Shaping a minibinder against aminoacrylate peracid reductase

The target is a bacterial aminoacrylate peracid reductase: MIKRIEVGERFSEVAIHNGVAYLAGQVPTDENADAYYQTEQVLAEIDKFLALAGTDKSKILMATVYLADMNDYAEMNRAWDKWVAPQNAPPRAAVQAQLANPKWKVEIVVTAAI

The starting design is a minibinder of 82 residues: SEFERLASALLRIFKAAYAGRPPSEEEIAEAYALISALFKYARETGDVEQLRELYEELKEYSGGKKEEELMLMAIENFFEQQ

A model of the two together, with the target as the first chain:
């Protein structure tokens, strides 16, 4: 059985199956903020949806970071390094992608164990 | 204790919302970070009972508000997975 959390008309924020939580891609809440603050906002949303799934960032299995501009890599990492679970850093990819809103500098997709 | 520090901080957010001061965006983010830390604490120590006691206290201050209900649901989902 698939459990879903925050089911919208277009997508769910979380799907849970066989002990794994799959989060929708998280995007900044303030599109006018710089890359550091946009990343902090995205990571806060990830914390929220992981908690709603009954888990936390120490159990992330995979993280994919999409950056609109690779020049923001250092500022994204500055937020990430402050946030990441000590001794439980997840596997991560960070790649360039054109995002659906041109003002979004970052989008992050994670999966986590429950 | 670390649990008491985390629990007190989360209770302050709930109590303020109950008194008519809804949490800011920053306080909502802080609340979920606190919940995540409480889950980690409970798993590492094996002491889920302190979290159940906190959950019951938090329910007294929820008032049916959407964000607080989501936070309570997060904790309920954690219990279901123990």
């Amino acid at each position: 059985m698939i459990k879903r959390i925050e089911v919208g008309e277009r997508f769910s924020e979380v799907a849970i199956h066989n002990g794994v939580a799959y989060l929708a891609g998280q995007v900044p809440t303030d599109e006018n903020a710089d890359a550091y603050y946009q990343t902090e906002q995205v990571l806060a949303e990830i914390d929220k949806f992981l908690a709603l799934a009954g888990t936390d960032k120490s159990k992330i299995l995979m993280a994919t970071v999409y950056l609109a501009d690779m020049n923001d890599y250092a500022e994204m990492n500055r937020a990430w390094d402050k946030w990441v679970a000590p001794q439980n850093a997840p596997p991560r990819a960070a790649v360039q992608a054109q995002l659906a809103n041109p003002k979004w500098k970052v989008e992050i997709v994670v999966t986590a164990a429950i | 204790s670390e649990f008491e520090r985390l629990a007190s901080a989360l209770l302050r957010i709930f109590k303020a919302a109950y008194a008519g001061r809804p949490p800011s965006e920053e306080e909502i983010a802080e609340a979920y970070a606190l919940i995540s830390a409480l889950f980690k604490y409970a798993r590492e120590t094996g002491d889920v009972e302190q979290l159940r006691e906190l959950y019951e206290e938090l329910k007294e201050y929820s008032g049916g508000k959407k964000e607080e209900e989501l936070m309570l649901m997060a904790i309920e989902n954690f219990f279901e997975q123990q």

The site centers on a target helix carrying Asp47, Lys48, Ala51, Leu52 and Ala53, and the following loop, from Gly54 to Lys59. The target's Ala51, Leu52 and Gly54 form a largely nonpolar patch, bordered by the charges of Lys3, Lys48 and Asp56. The binder covers this surface with its second and fourth helices.

All structures and binding outcomes here come from a predictive model, not from measurement. Each variant is made from the best design so far, the incumbent, and compared with it.

1. The binder's tyrosine 32, which rests against target Lys48 from the second helix, changes to isoleucine. The variant is far inferior by the score, and its position on the target is uncertain. A shorter, branched side chain may be unable to lie along the lysine as the aromatic ring does.

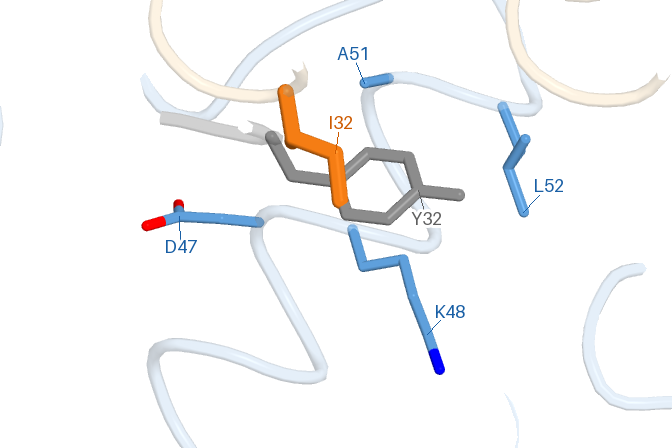
Tyrosine 32 (gray) to isoleucine (orange), with target Asp47, Lys48, Ala51 and Leu52 in blue. Only one of the repeated predictions is pictured each time, with dashes for its possible hydrogen bonds; the text follows the consensus of the predictions, so the two can differ.

2. In the binder's fourth helix, the substitution is alanine 74 to arginine. The alanine's methyl group sits against target Ala51 and Leu52. By the score, the result is far inferior. No reliable complex emerges, probably because a long, charged side chain has no room on this nonpolar patch.

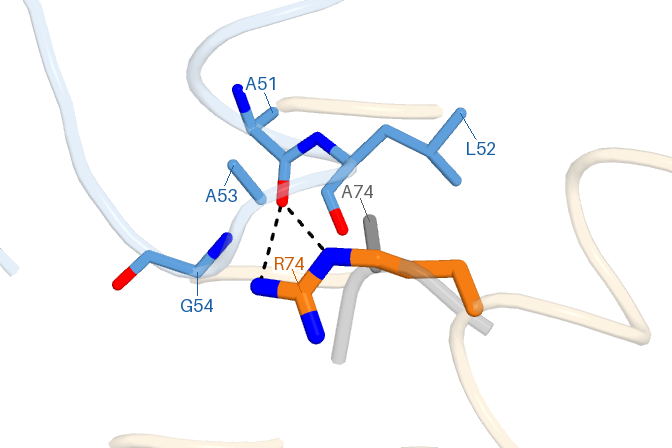
Alanine 74 to arginine, beside target Ala51, Leu52, Ala53 and Gly54.

3. Phenylalanine 78 to threonine replaces a binder ring that lies over target Gly54. This variant proves far inferior and cannot be placed with confidence. Glycine leaves its backbone exposed, and a broad ring plausibly covers that surface better than a small polar group.

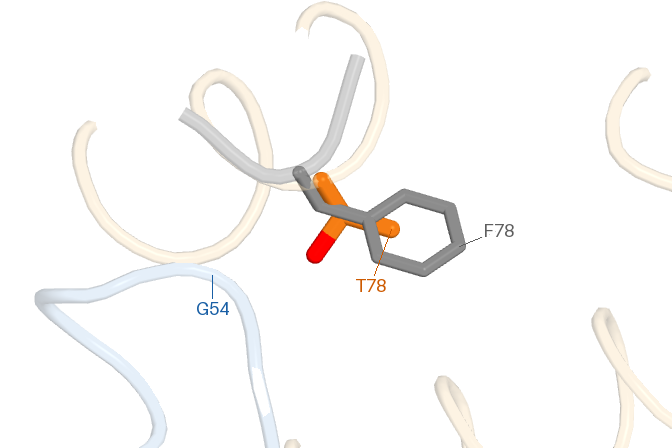
Phenylalanine 78 to threonine, with target Gly54.

4. Two binder substitutions come together: isoleucine 75 to leucine and glutamine 81 to asparagine. Ile75 has no lasting contact with the target, while Gln81 hydrogen bonds to the backbone of target Ala53 and touches Gly54 and Ile114. The pair is far superior by the score and becomes the incumbent. Asn81 keeps the Ala53 bond and the Ile114 contact and adds a hydrogen bond to the Gly54 backbone. Elsewhere, binder Arg43 gains one to target Ser58. The shorter amide may fit the end of the target helix more closely, though Leu75 could also contribute through the binder's own packing.

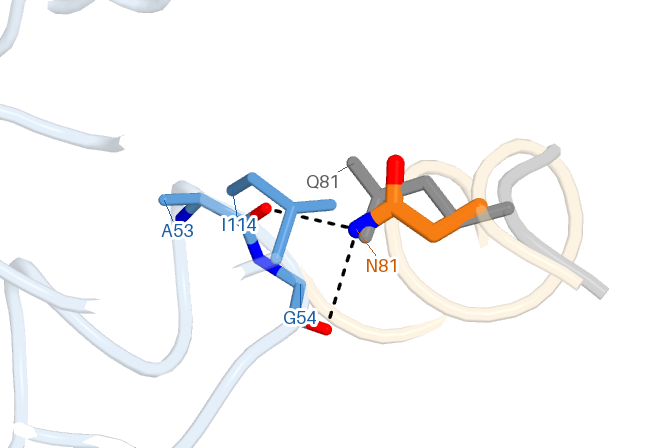
Glutamine 81 to asparagine, near target Ala53, Gly54 and Ile114.

5. The binder's asparagine 77 and asparagine 81 both change to leucine. Asn77 hydrogen bonds to target Lys3 and the Leu52 backbone, and Asn81 to the backbone of Ala53 and Gly54. The score puts this variant far below the incumbent, and no dependable pose is found. Leucine is similar in size but its side chain cannot hydrogen bond, which likely matters at one or both positions.

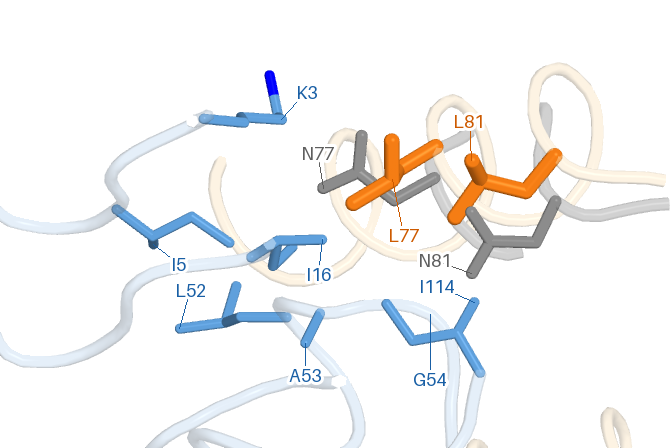
Asparagines 77 and 81 to leucine, among target residues including Lys3, Leu52, Ala53, Gly54 and Ile114.

6. This variant combines arginine 43 to asparagine with alanine 74 to leucine. Binder Arg43 forms a salt bridge with target Asp56, hydrogen bonds to Ser58 and lies against Lys59 despite their like charges. Binder Ala74 meets target Ala51 and Leu52. The combination is far inferior, with an unresolved interface. Losing the salt bridge or crowding position 74 could each account for it.

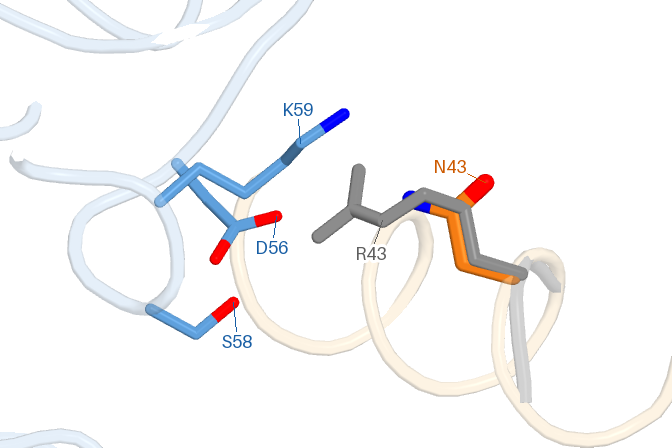
Arginine 43 to asparagine, overlaid on the earlier design's pose, with target Asp56, Ser58 and Lys59.

7. Leucine 70 to glutamine alters a binder side chain that leans on target Leu52. By the score the two designs are about level, so the incumbent stays. Gln70 hydrogen bonds to target Glu6, while the salt bridge from binder Glu67 to target Lys48 disappears. The gain may roughly offset the losses.

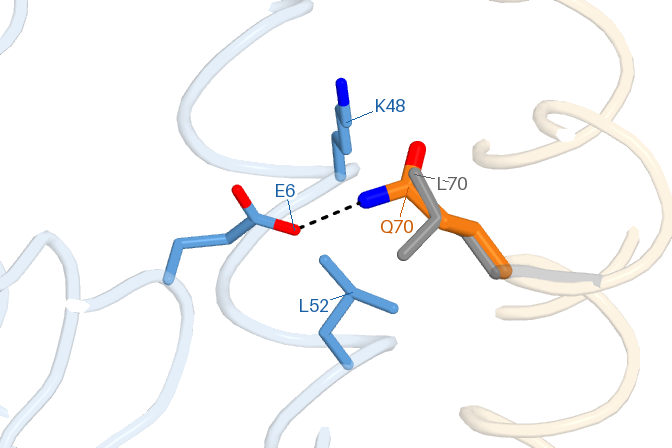
Leucine 70 to glutamine, with target Glu6, Lys48 and Leu52.

8. The binder takes phenylalanine 39 to serine and methionine 73 to tryptophan. Phe39 covers target Ala51, Gly54 and Thr55, whereas Met73 only grazes Ile5 and Leu52. The outcome is far inferior by the score, and the model offers no trustworthy arrangement. Serine probably leaves the central patch bare, although the bulky tryptophan may also interfere.

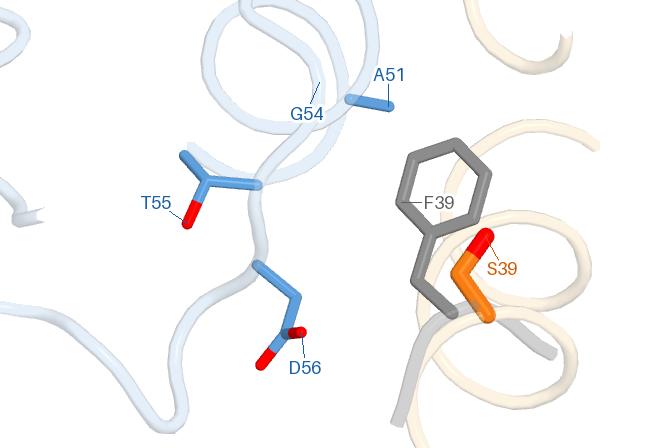
Phenylalanine 39 to serine, facing target Ala51, Gly54, Thr55 and Asp56.

9. Tyrosine 32 to arginine accompanies alanine 74 to lysine. In the incumbent, Tyr32 touches target Lys48 and Ala51, and Ala74 touches target Ala51 and Leu52. The variant comes out far inferior, with no clear placement. Arginine may be repelled by Lys48, and lysine brings length and charge to position 74, as arginine does in variant 2.

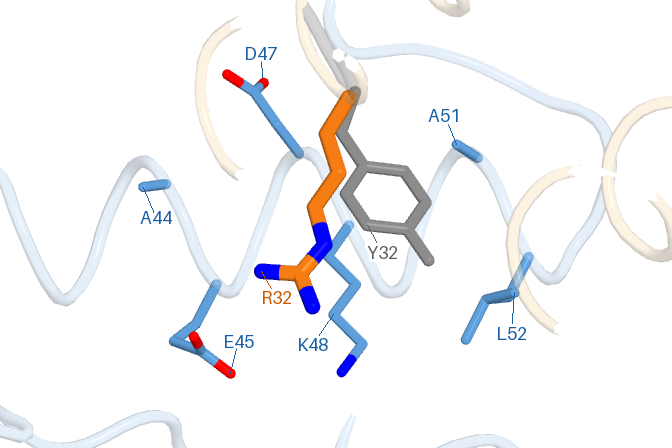
Tyrosine 32 to arginine, overlaid on the earlier design's pose, with target residues including Asp47, Lys48, Ala51 and Leu52.

10. Phenylalanine 39 to methionine is paired with leucine 70 to glutamine. The binder's ring spans target Ala51, Gly54 and Thr55, and its leucine contacts target Leu52. By the score, this design is far inferior. Met39 retains only the Gly54 contact and Gln70 again bonds to target Glu6, while binder Arg43 and Glu67 lose their links to Ser58 and Lys48, respectively. Since Gln70 alone makes little difference, methionine is the likely cause: a flexible chain seems a poor stand-in for the flat ring.

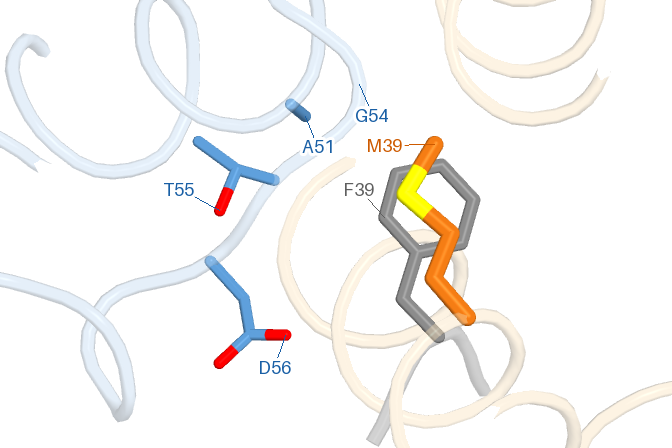
Phenylalanine 39 to methionine, with target Ala51, Gly54, Thr55 and Asp56.

11. Here the binder's substitutions are glutamate 67 to tryptophan and phenylalanine 78 to asparagine. The glutamate pairs with target Lys48, and the phenylalanine covers target Gly54. Together they give a far inferior score. Trp67 finds no stable partner on the target, while Asn78 still touches Gly54 and hydrogen bonds to its backbone. That bond apparently cannot make up for losing both the ring and the salt bridge.

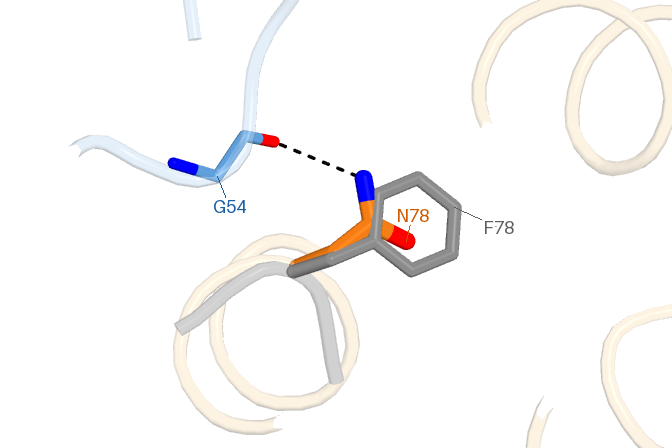
Phenylalanine 78 to asparagine, next to target Gly54.

12. Tyrosine 32 to phenylalanine removes the hydroxyl from the binder ring that contacts target Lys48 and Ala51. The variant is inferior by the score. Phe32 keeps only Lys48, and binder Arg43 loses its bond to target Ser58, although binder Lys66 gains a salt bridge to target Glu6. The drop is milder than with isoleucine in variant 1, suggesting that the ring does part of the work and the hydroxyl helps it sit at this polar edge.

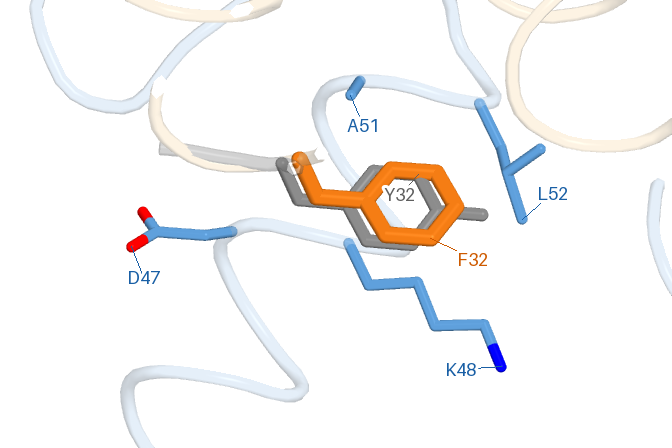
Tyrosine 32 to phenylalanine, alongside target Asp47, Lys48, Ala51 and Leu52.

13. Phenylalanine 39 to isoleucine comes with glutamate 80 to arginine. Binder Phe39 lies across target Ala51, Gly54 and Thr55, and binder Glu80 forms a salt bridge with target Lys3. The score is far inferior and the pose unreliable. Isoleucine lacks the ring's breadth and arginine puts a positive charge near the lysine, so either could be responsible.

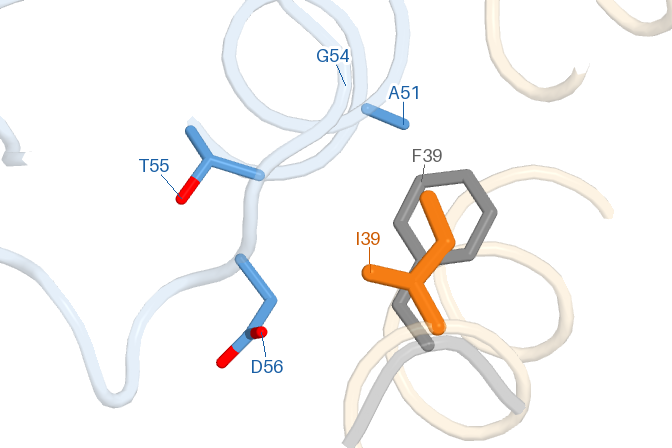
Phenylalanine 39 to isoleucine, with target Ala51, Gly54, Thr55 and Asp56.

14. Phenylalanine 39 to isoleucine now joins glutamate 67 to aspartate, changing the same binder ring and the acid that pairs with target Lys48. This variant is also far inferior, without a convincing complex. Aspartate keeps the charge but may fall short of the lysine. The shared isoleucine is a natural suspect, though it is not tested alone.

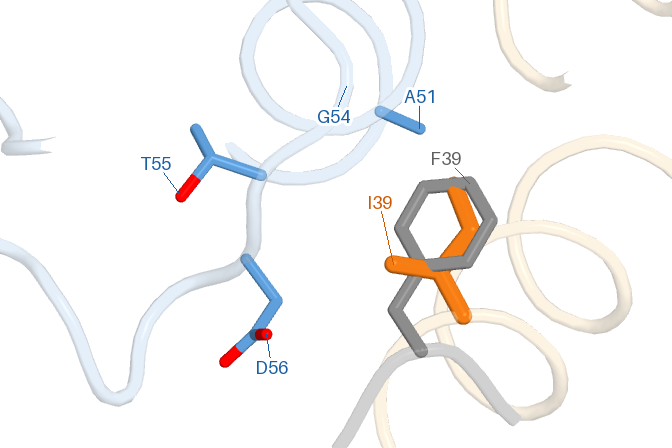
Phenylalanine 39 to isoleucine in this variant, near target Ala51, Gly54, Thr55 and Asp56.

15. Methionine 73 to alanine shortens a binder side chain that only brushes target Ile5 and Leu52. The score is essentially unchanged, and the incumbent keeps its methionine. Ala73 makes no consistent target contact, which suggests that the longer side chain adds little in this design.

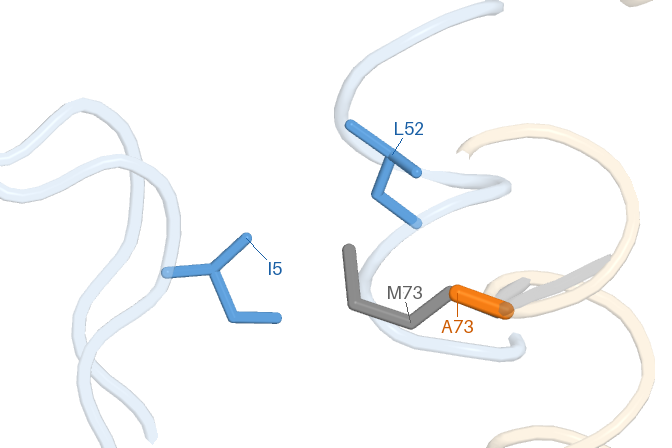
Methionine 73 to alanine, with target Ile5 and Leu52.

16. The binder receives serine 36 to asparagine and alanine 74 to glycine. Ser36 lightly touches target Asp47, Ala51 and Asp56, and Ala74 sits on Ala51 and Leu52. Superior by the score, this variant becomes the incumbent. Asn36 hydrogen bonds to the backbone of target Asp47 and Lys57 and contacts Asp47 and Asp56, while Gly74 only skims the patch. Binder Tyr32 now also reaches target Asp47, and binder Ile35 reaches Ala51. Removing the methyl group may let the helices settle closer, but that effect cannot be separated from the asparagine's.

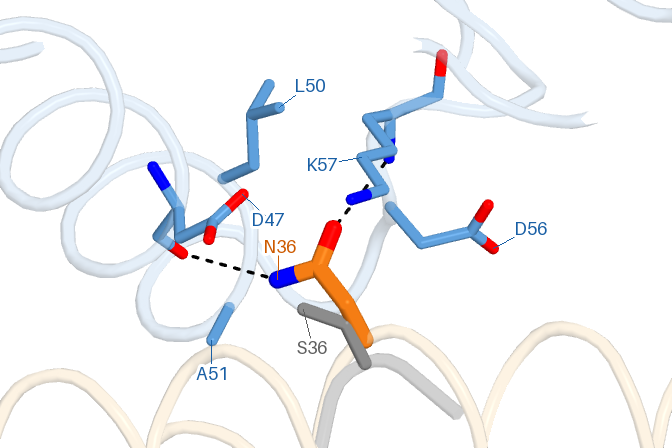
Serine 36 to asparagine, among target Asp47, Leu50, Ala51, Asp56 and Lys57.

17. Asparagine 36 to glycine removes the binder side chain that bonds to the backbone of target Asp47 and Lys57. The result is superior by the score and is carried forward. Gly36 makes only faint contact with target Asp56, and binder Tyr32 no longer touches Ala51. The contacts do not explain the gain, though it suggests that the asparagine's hydrogen bonds are dispensable.

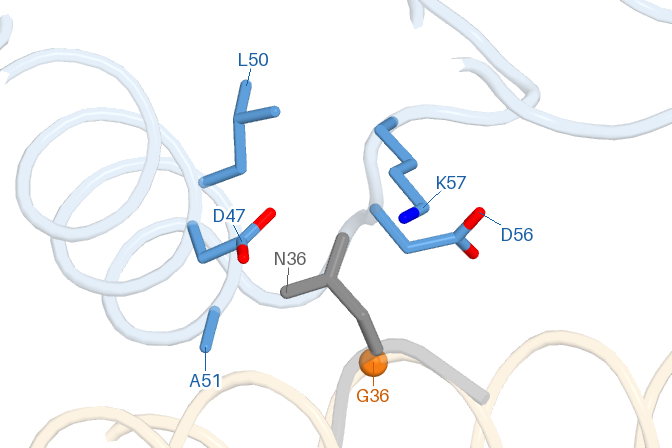
Asparagine 36 to glycine, among target Asp47, Leu50, Ala51, Asp56 and Lys57.

The best design overall is variant 17: SEFERLASALLRIFKAAYAGRPPSEEEIAEAYALIGALFKYARETGDVEQLRELYEELKEYSGGKKEEELMLMGLENFFENQ

It differs from the start by serine 36 to glycine, alanine 74 to glycine, isoleucine 75 to leucine and glutamine 81 to asparagine. It is far superior to the starting design by the score, and its interface is predicted with confidence.

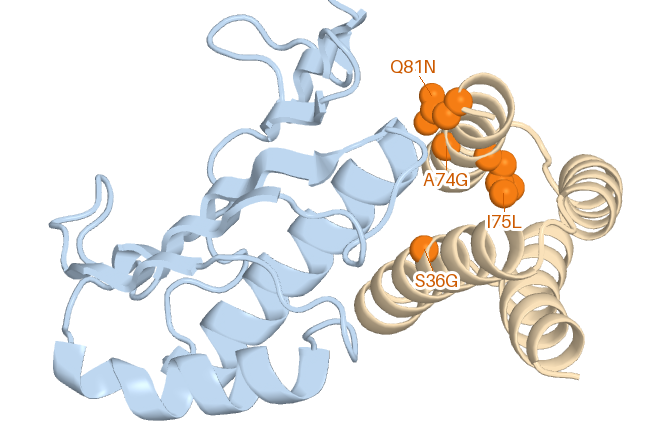
The final complex, with the target in pale blue, the binder in pale orange and the side chains that differ from the start as orange spheres.

For this target, the predictions favor a binder that lays aromatic rings over the helix and the loop after it: Phe39 on target Ala51, Gly54 and Thr55, Phe78 on Gly54, and Tyr32 along Asp47, Lys48 and Leu52. The binder's Ile35, Leu70 and Met73 complete the nonpolar cover, although glutamine at 70 and alanine at 73 are each tolerated in an earlier design. Binder positions 36 and 74 appear best kept very small, with glycine at both in the top design.

Around that center, the predictions favor matched polar groups. The binder's Asn77 and Asn81 hydrogen bond to the target backbone from Leu52 to Gly54, and its Arg43, Glu67 and Glu80 pair with target Asp56, Lys48 and Lys3, respectively. The evidence for these positions comes from paired substitutions, so their individual weight is uncertain. The changes to avoid, by these predictions, are trading the rings for nonaromatic side chains, adding bulk or charge at position 74, replacing both backbone-binding amides with nonpolar groups, and probably removing or reversing the binder's complementary charges.